Scientist: The target is a bacterial HMA domain-containing protein.

Target sequence: MNTVDLDVQGMSCGSCIAKVTDALKELPGVDAVEVHLATGRVQVRGNFDQGNDPLLSTLQQAGYPARLASGDTLSSQSTEGGGRSCCSRNS

Starting antibody Fv: VH: QVQLPESGPRLVKPSETLSLTCSVSGESINNIFLDWTWIRQHPGKGLEWIGNIHPHGGTDYSPSLKTRLTISIDTSKNQFYLRLNSATAADTAVYYCARRDYGWDEDGTFYSAIDVWGQGTTVTVSS VL: DIVMTQSPLSLPVTPGEPASISCRSSQSRRHRSGYRRLDWYLQKPGQSPQLLIYLASKRFSGVPDRFSGSGSGTYFTLKISRVEAEDVGVYYCMQTILGLSTFGQGTKVEIK

Predicted complex (target, then binder):
Amino acid sequence: MNTVDLDVQGMSCGSCIAKVTDALKELPGVDAVEVHLATGRVQVRGNFDQGNDPLLSTLQQAGYPARLASGDTLSSQSTEGGGRSCCSRNS
Amino acid sequence: QVQLPESGPRLVKPSETLSLTCSVSGESINNIFLDWTWIRQHPGKGLEWIGNIHPHGGTDYSPSLKTRLTISIDTSKNQFYLRLNSATAADTAVYYCARRDYGWDEDGTFYSAIDVWGQGTTVTVSS
Amino acid sequence: DIVMTQSPLSLPVTPGEPASISCRSSQSRRHRSGYRRLDWYLQKPGQSPQLLIYLASKRFSGVPDRFSGSGSGTYFTLKISRVEAEDVGVYYCMQTILGLSTFGQGTKVEIK
């Protein structure tokens, strides 16, 4: 049982949480997903013998750029600013 | 008490745009844990999901309708809208607006569900 | 695209007896274990649909405990332990995957 912390961009609403959770739970080995909207942090628990790249690639394909969280916590809450809506990837 | 009355023309001519308004009362439409949804039901048939809009402008559209479909929202009027271009007789249906609620259950599992529905309005597309 | 297939499409019942409705998702891949984002709705005659069950098995507020849902993966069941006259109507399952929702065809439950 392993835990991976991800910094995920573009999450600011319940629809975003649902989409991120669903995308990660489709991967084999994922047991639980916890999304912290205020920090943009996503905690994934499960068995990751194949490494962490599938987690990152599935989120990027879903429209949520992500990286492994560092020991330094970034101020990473997504904002509604910029040219992209957080609850859609239609562009 | 949250209510979602639908309104708009009940008769639409073929090739014209079907346009409906949902007026939300009893709560603010601008809530990060709510999406606003259109669903229709053809005569004698089952339910068909049309699409959702989040107040910050994100949308999800049914693939079969996507090329003709626009859902929009006006948070200052507490309303959201359906536009379906190039109407045909196949678009004759009862149209519902609805609320999709997001949250965590007591076990910490994140859920969504369509928990509030409008009364529905019948739109007929006829020459 | 997901197709949701309900069975049966028509279900005549005797009051006081149990009833069971199934729902199968074309999303039949085995890679997703334990995930159950499936809802059940009831549309009583002349009314708008109403939510009964979410997350495959959780009863919505005010729904009688004679209604229960179960299932996982691609196969889901709604059960009514003792059908009452007020339970008539059309039952729909709905699954949501990555923001796209699909209803089943509906199961019409009517008193015999």
């Amino acid at each position: 049982m392993n835990t991976v912390d991800l910094d995920v961009q573009g999450m600011s609403c319940g629809s975003c949480i649902a989409k991120v959770t669903d995308a990660l739970k489709e991967l084999p080995g994922v047991d639980a997903v916890e999304v912290h909207l205020a920090t943009g942090r996503v905690q994934v628990r499960g068995n990751f013998d194949q490494g962490n790249d599938p987690l990152l690639s599935t989120l990027q394909q879903a429209g949520y750029p992500a990286r492994l969280a560092s020991g330094d916590t970034l101020s990473s809450q997504s904002t509604e600013g910029g040219g992209r809506s957080c609850c859609s990837r239609n562009s | 008490q949250v209510q979602l009355p639908e309104s708009g023309p009940r008769l639409v001519k073929p090739s014209e745009t079907l346009s409906l308004t949902c007026s939300v009362s009893g709560e603010s439409i601008n809530n990060i844990f709510l999406d606003w949804t259109w669903i229709r039901q053809h005569p004698g048939k089952g339910l068909e999901w049309i699409g959702n809009i989040h107040p910050h402008g994100g949308t999800d559209y049914s693939p079969s309708l996507k090329t003709r479909l626009t859902i929009s929202i006006d948070t200052s009027k507490n309303q959201f809208y359906l536009r379906l271009n190039s109407a045909t007789a196949a678009d004759t249906a009862v149209y519902y607006c609805a609320r999709r609620d997001y949250g965590w259950d007591e076990d910490g599992t994140f859920y969504s569900a369509i928990d509030v529905w409008g009364q529905g309005t019948t739109v007929t597309v006829s020459s | 695209d997901i197709v949701m297939t309900q069975s049966p499409l028509s279900l005549p019942v005797t009051p006081g007896e149990p009833a069971s409705i199934s729902c199968r998702s074309s999303q039949s891949r085995r890679h997703r274990s334990g995930y159950r984002r499936l809802d059940w709705y009831l549309q009583k005659p002349g009314q708008s649909p109403q939510l009964l069950i979410y997350l495959a098995s959780k009863r919505f507020s005010g729904v009688p405990d004679r209604f229960s849902g179960s299932g996982s993966g691609t196969y889901f069941t709604l059960k009514i332990s003792r059908v009452e006259a007020e339970d008539v109507g059309v039952y729909y399952c709905m699954q949501t995957i990555l923001g796209l929702s699909t209803f089943g065809q509906g199961t019409k439950v009517e008193i015999k």

Colleague: All structures and binding effects here are predictions from modelled interfaces, not measurements.

Scientist: Number each chain sequentially, with H: for heavy, L: for light and no prefix for the target. After H:Tyr102 to Leu, L:Tyr35 to Leu, L:Leu98 to Asn and L:Gly99 to Trp, does binding go down?

Colleague: Yes, predicted binding falls sharply from the starting design, our first reference. There, H:Tyr102 in CDR-H3 rests on the target helix at Gly14, Ser15 and Ala18. L:Tyr35 in CDR-L1 hydrogen-bonds to Asp22, while in CDR-L3, L:Leu98 covers Asp22 and Ala23 and L:Gly99 grazes Lys19. The mutant has no reliable pose, so blame is hard to assign.

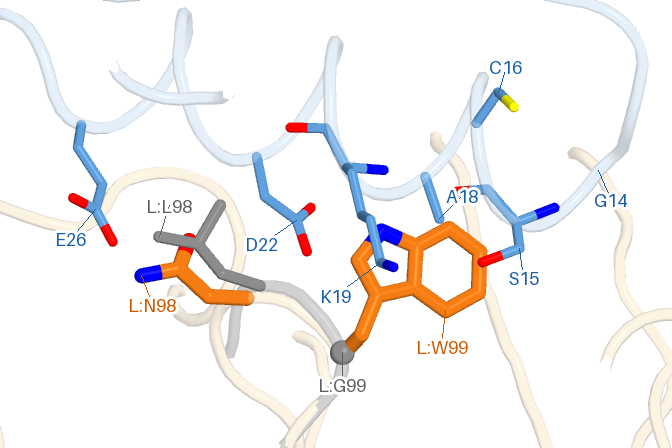
L:Leu98 to Asn and L:Gly99 to Trp, overlaid on the reference pose near Lys19 and Asp22, with old side chains gray, new ones orange and target residues blue. The close-ups each come from a single predicted structure, whose polar contacts are dashed; a bond that most other predictions lack is treated as absent in the text.

Scientist: With H:Phe33 to Leu, H:Phe110 to Leu, L:Tyr35 to Trp and L:Arg37 to His, is binding less or more avid?

Colleague: Less avid, the prediction says, and the placement is uncertain. H:Phe33 in CDR-H1 lies against Gly14, and H:Phe110 in CDR-H3 against Gly14, Ile17 and Ala18. Leucines may cover that flat patch poorly, and a shorter, mostly neutral histidine is unlikely to keep L:Arg37's salt bridge to Asp22.

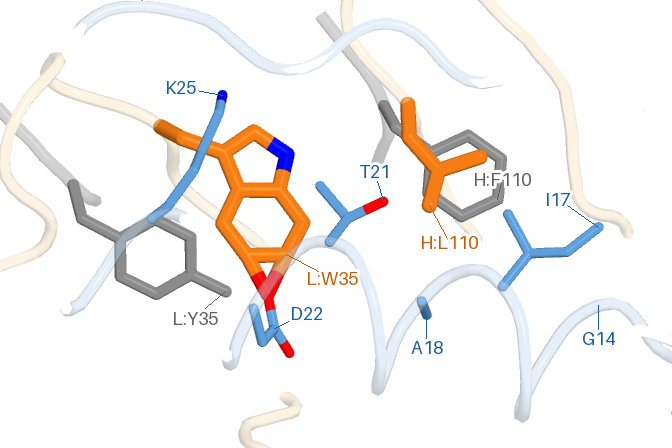
H:Phe110 to Leu and L:Tyr35 to Trp near Ile17, Ala18 and Asp22.

Scientist: Imagine a mutant differing only by H:Tyr102 to Trp, L:Ile97 to Val and L:Leu98 to Gln. How does its affinity compare?

Colleague: Predicted affinity is much lower, with no convincing pose. L:Ile97 only brushes Glu26. Tryptophan might crowd the helix, and glutamine gives up leucine's hydrophobic surface, but neither effect is isolated.

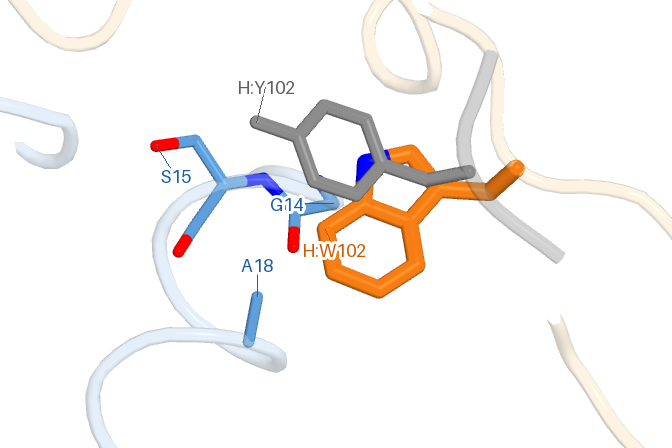
H:Tyr102 to Trp, overlaid on the reference pose beside Gly14, Ser15 and Ala18.

Scientist: Would H:Phe33 to Leu, H:Gly57 to Ile, H:Asp60 to Arg and H:Tyr102 to Arg improve the binder?

Colleague: Probably not; it looks worse, and the model cannot place it reliably. In CDR-H2, H:Gly57 has no lasting contact, but H:Asp60 forms a salt bridge with Lys19, which arginine would presumably repel. Both aromatic rings being replaced lie against Gly14.

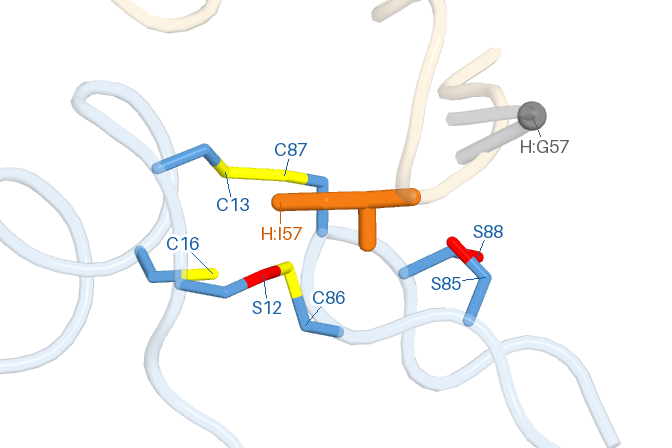
H:Gly57 to Ile, overlaid on the reference pose near Cys13, Cys86 and Cys87.

Scientist: Were the binder to carry H:Tyr102 to Asp, L:Arg29 to Pro and L:Gly99 to Arg, how would it fare?

Colleague: Likely far worse, again without a trustworthy pose. Aspartate puts charge where a ring covers the helix, and the new arginine may sit near the positive Lys19. L:Arg29 has no stable contact, though proline could reshape CDR-L1.

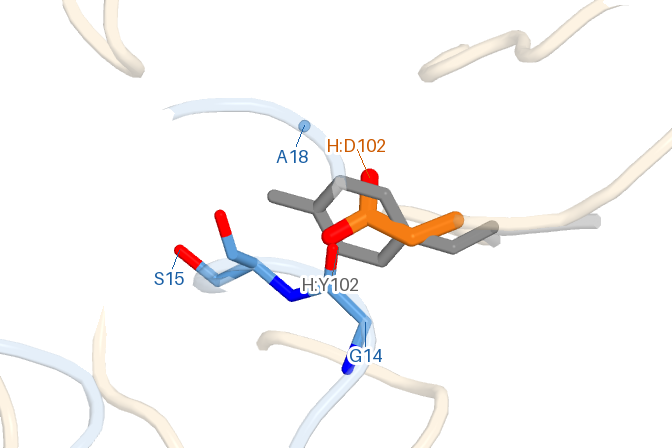
H:Tyr102 to Asp, overlaid on the reference pose by Gly14, Ser15 and Ala18.

Scientist: After L:Tyr35 to His alone, does binding drop?

Colleague: Yes, steeply in the prediction, and no dependable pose remains. Tyrosine hydrogen-bonds to Asp22 while leaning on it and Lys25. Histidine is shorter, so I infer that tyrosine's reach and hydroxyl matter in this design.

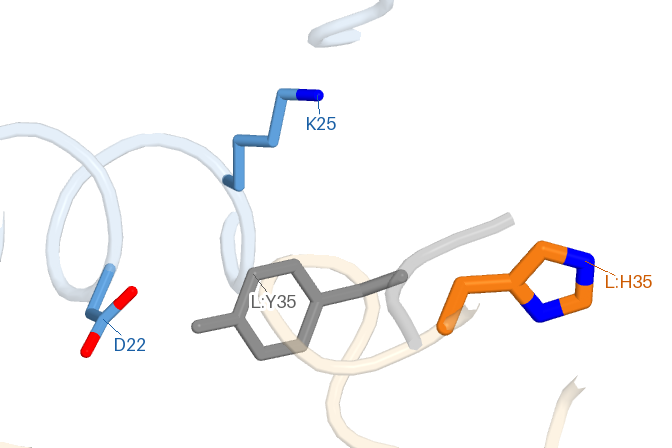
L:Tyr35 to His beside Asp22 and Lys25.

Scientist: Does the H:Asp35 to His mutant bind less or more avidly?

Colleague: Far less avidly, by prediction, with its position unresolved. This CDR-H1 aspartate only skims Ser15, so its contacts don't explain the loss.

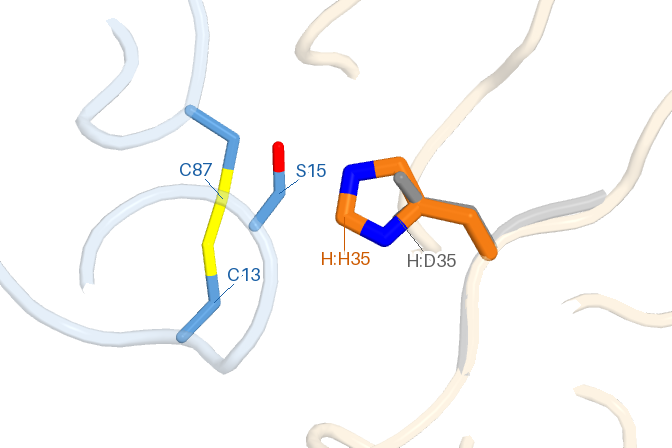
H:Asp35 to His, overlaid on the reference pose near Cys13, Ser15 and Cys87.

Scientist: Suppose the only difference is H:Ile32 to Asn. What happens to affinity?

Colleague: Predicted affinity is higher, making this the reference. Asparagine keeps this CDR-H1 position's packing against Cys13 and its main-chain hydrogen bond with Gly14, and adds a hydrogen bond to the Ser12 backbone. Neighbouring H:Phe33 also gains contact with Ile17 and Leu37. An amide seems to suit the loop's exposed backbone.

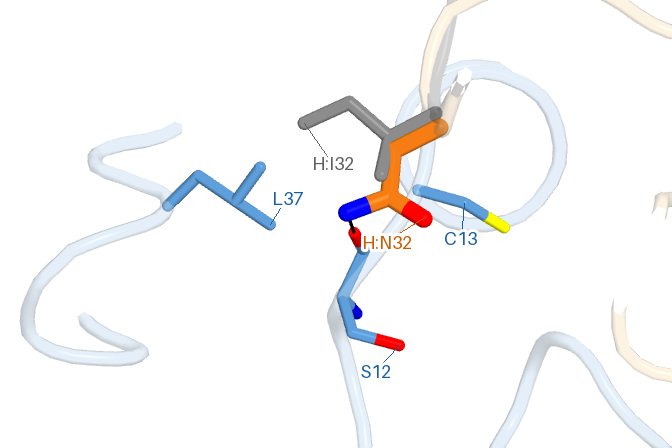
H:Ile32 to Asn beside Ser12, Cys13 and Leu37.

Scientist: Would H:Asn32 to Gly, H:Gly57 to Ala, H:Gly58 to Leu and L:Tyr35 to Asn make it better?

Colleague: Probably not; it looks much worse, with no credible pose. The asparagine facing Ser12 and the tyrosine facing Asp22 both go. H:Gly58 bonds backbone to backbone with Cys87, and replacing both glycines could distort that CDR-H2 turn.

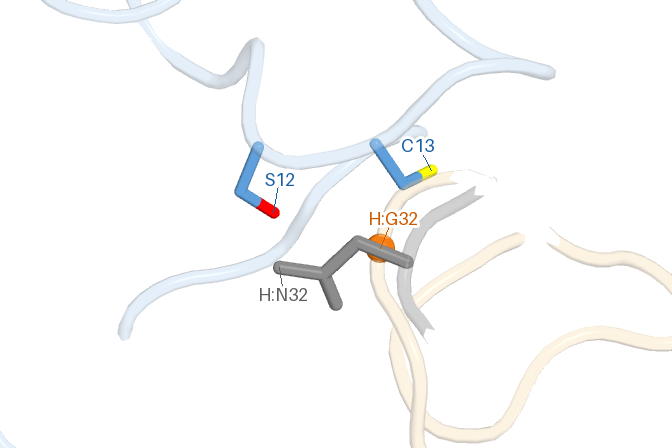
H:Asn32 to Gly near Ser12 and Cys13.

Scientist: If it carried H:His54 to Asp, L:His31 to Asn and L:Thr96 to Ser, how would it do?

Colleague: Likely better, and this becomes the reference. In CDR-L1, L:Asn31 hydrogen-bonds to Glu26, where histidine has no consistent contact. Position L:96 still just grazes Asp22, but L:Ile97 now settles against Asp22 and Glu26. In CDR-H2, H:Asp54 largely gives up histidine's packing on Cys13 and Cys87, and H:Thr59 loses a hydrogen bond to Asn90. The light-chain gains may outweigh those losses, though no substitution is isolated.

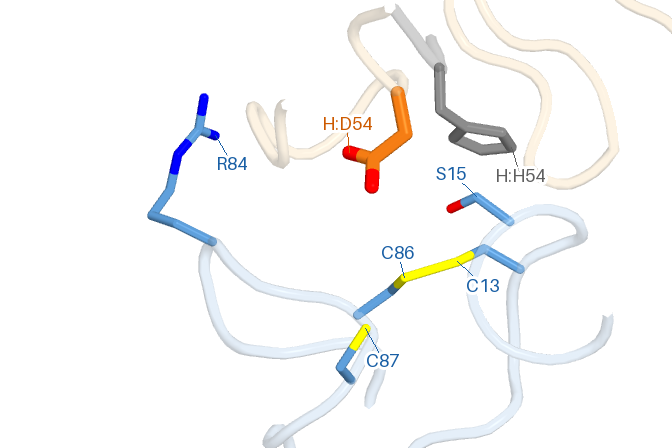
H:His54 to Asp near Cys13, Ser15, Cys86 and Cys87.

Scientist: Does L:Leu98 to Gly reduce binding?

Colleague: Yes, the predicted drop is large. Glycine keeps the backbone hydrogen bond to Asp22 but loses the packing against Asp22 and Ala23. The binder shifts, parting L:Gln27 and L:Ile97 from Glu26, and L:Tyr35 from Lys25. Leucine's bulk apparently steadies the light chain on the helix.

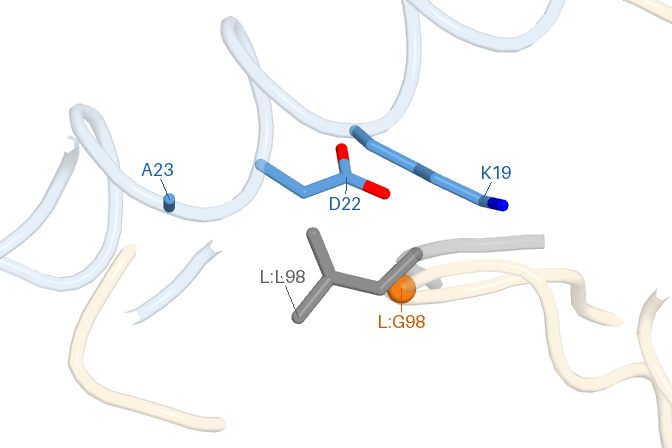
L:Leu98 to Gly facing Lys19, Asp22 and Ala23.

Scientist: With H:Asn32 to Ile, H:Ala113 to Arg, L:Gly34 to Ala and L:Ile97 to Asp, is binding less or more avid?

Colleague: More avid, as modelled, so all are carried into the new reference. The pose moves: L:Ala34 meets Lys25, L:Arg29 forms a salt bridge with Glu26, and L:Arg30 packs against Glu26 and bonds to it through the backbone. Meanwhile L:Tyr35 leaves Lys25, L:Gln27 leaves Glu26, and H:Phe33 loosens from Ile17.

H:Ile32 matches asparagine's contacts, as the Ser12 bond is already absent from the preceding reference. H:Arg113 in CDR-H3 has no steady partner, and L:Asp97 trades packing for a like charge near Asp22. The CDR-L1 grip may explain the gain, but no single substitution earns the credit.

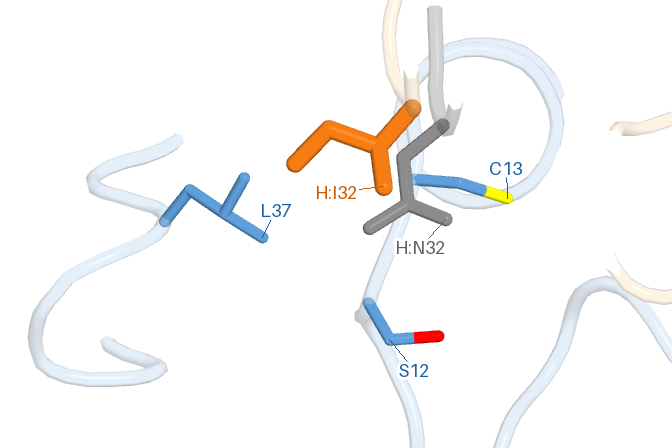
H:Asn32 to Ile near Ser12, Cys13 and Leu37.

Scientist: Picture this reference with just L:Leu98 to Gly. How does affinity compare?

Colleague: It is predicted to be lower. The backbone bond to Asp22 survives, but the packing across Lys19, Asp22 and Ala23 disappears. A new main-chain bond between L:Asn31 and Glu26 apparently cannot compensate, so leucine is favored in both backgrounds.

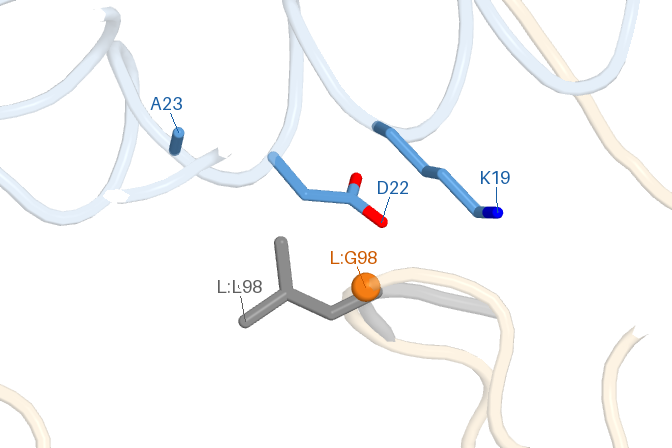
L:Leu98 to Gly beside Lys19, Asp22 and Ala23.

Scientist: Would H:Asp54 to Asn, H:Tyr102 to Trp, L:Arg30 to His and L:Leu98 to Pro help?

Colleague: Probably not; it looks far worse and has no clear pose. In this reference H:Asp54 rests on Cys87, and L:Arg30 on Glu26 and Pro28. Proline lacks both leucine's reach and a backbone NH, so it could undo the hold on Asp22, though the other changes may contribute.

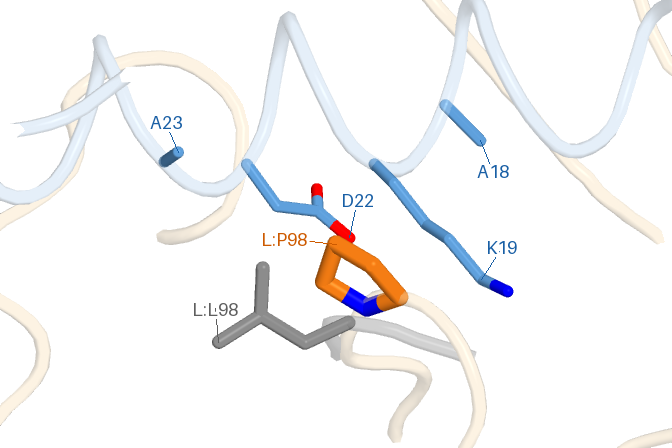
L:Leu98 to Pro, overlaid on the reference pose near Lys19, Asp22 and Ala23.

Scientist: Were it to carry H:His56 to Gln, L:Arg30 to Phe and L:Asn31 to Tyr, how would it fare?

Colleague: Likely worse. In the reference, L:Asn31 hydrogen-bonds to the backbone of Lys25, Leu27 and Val30 at the helix's end; tyrosine, perhaps too large, makes no lasting contact. L:Phe30 still touches Glu26 but loses the hydrogen bond and Pro28. The pose shifts, L:Ala34 leaves Lys25, and in CDR-H2, H:Gln56 meets Cys86 instead of Cys87.

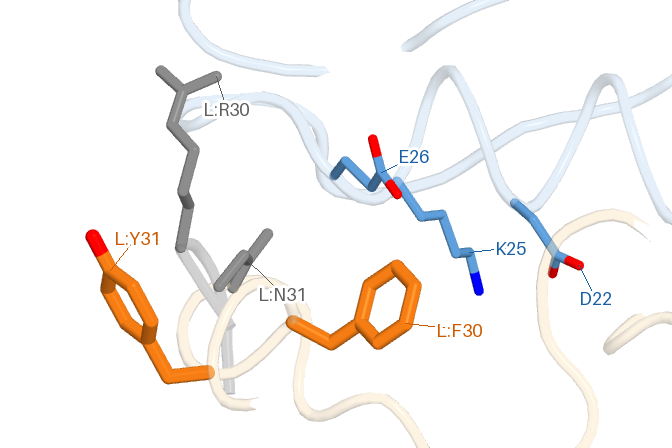
L:Asn31 to Tyr and L:Arg30 to Phe near Asp22, Lys25 and Glu26, with the old binder overlaid on the new pose.

Scientist: After L:Arg30 to Asn, L:Arg37 to Tyr and L:Leu98 to Thr, does binding fall?

Colleague: Yes, predicted binding falls a long way. L:Asn30 preserves arginine's contacts, which points to the other substitutions. L:Tyr37 in CDR-L1 touches Ala18 but forfeits the Asp22 salt bridge, and L:Thr98 keeps only its backbone bond. Asp22 thus loses both its charge partner and its leucine cover.

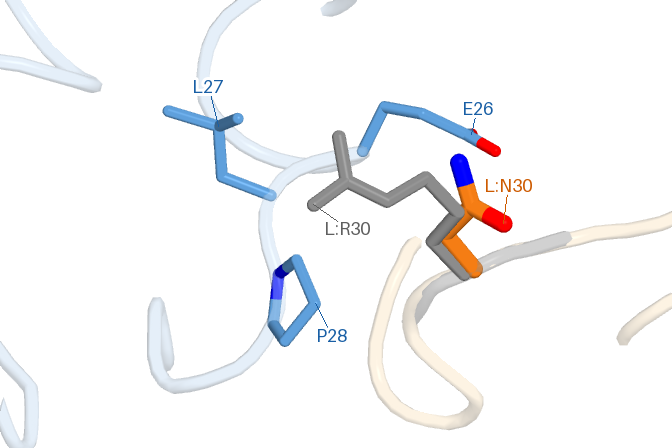
L:Arg30 to Asn beside Glu26, Leu27 and Pro28.

Scientist: With H:Ile32 to Val, H:Phe33 to Trp, H:Arg100 to Met and H:Arg113 to Gly, is binding less or more avid?

Colleague: About equally avid in the prediction, so the reference stays. Valine keeps isoleucine's contacts, and tryptophan presses on Gly14, Ile17 and Leu37, which phenylalanine only skims. Neither CDR-H3 position engages the target steadily, before or after. CDR-L1 loses packing against Lys25, Glu26 and Pro28, perhaps cancelling the gains.

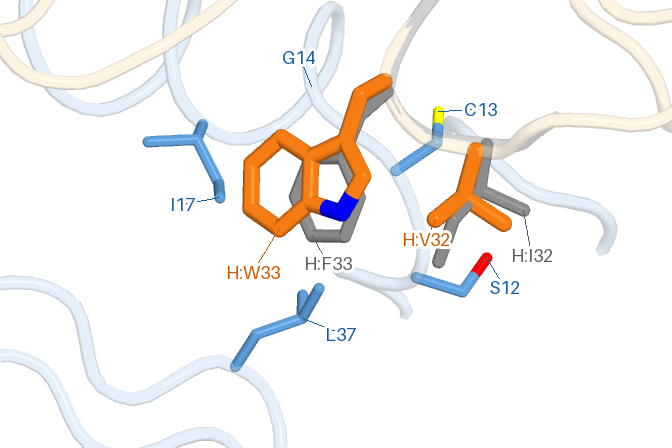
H:Ile32 to Val and H:Phe33 to Trp near Cys13, Gly14, Ile17 and Leu37.

Scientist: Which design is best overall?

Colleague: The current reference, with H:Asp54, H:Arg113, L:Asn31, L:Ala34, L:Ser96 and L:Asp97. It has a confidently modelled interface and is predicted to bind far better than the start.

Its sequence: VH: QVQLPESGPRLVKPSETLSLTCSVSGESINNIFLDWTWIRQHPGKGLEWIGNIDPHGGTDYSPSLKTRLTISIDTSKNQFYLRLNSATAADTAVYYCARRDYGWDEDGTFYSRIDVWGQGTTVTVSS VL: DIVMTQSPLSLPVTPGEPASISCRSSQSRRNRSAYRRLDWYLQKPGQSPQLLIYLASKRFSGVPDRFSGSGSGTYFTLKISRVEAEDVGVYYCMQSDLGLSTFGQGTKVEIK

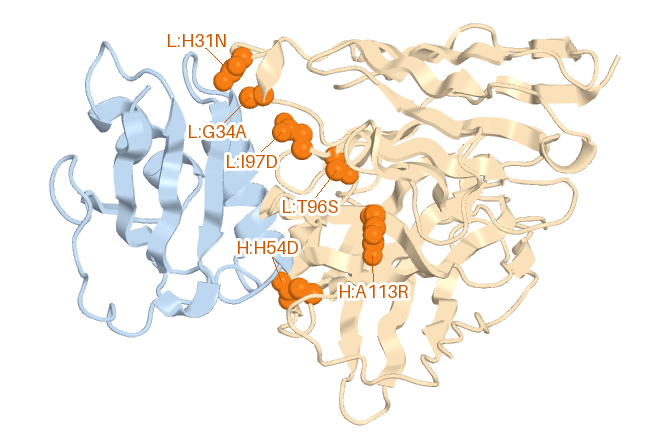
The whole final complex, with the target pale blue, the binder pale orange and side chains that differ from the start as orange spheres.

Scientist: So what does this target want from a binder?

Colleague: The predictions favor a grip along the whole helix. At its start, H:Tyr102, H:Trp104 and H:Phe110 provide aromatic cover for Gly14, Ser15, Ile17 and Ala18, although none is changed alone. H:32 bonds to Gly14 through its backbone and accepts Ile or Asn, while CDR-H2 holds Cys87.

Midway, they favor opposite charges, H:Asp60 for Lys19 and L:Arg37 for Asp22, with a bulky hydrophobic leucine at L:98. At the far end, they favor L:Arg29 against Glu26 and a small amide at L:31 to bond with the exposed backbone.

They argue most directly against glycine at L:98 and, in the starting design, histidine at L:35 or H:35. Mutants that replace H:Tyr102 or remove the Lys19 or Asp22 salt bridges are also consistently disfavored, though always alongside other substitutions.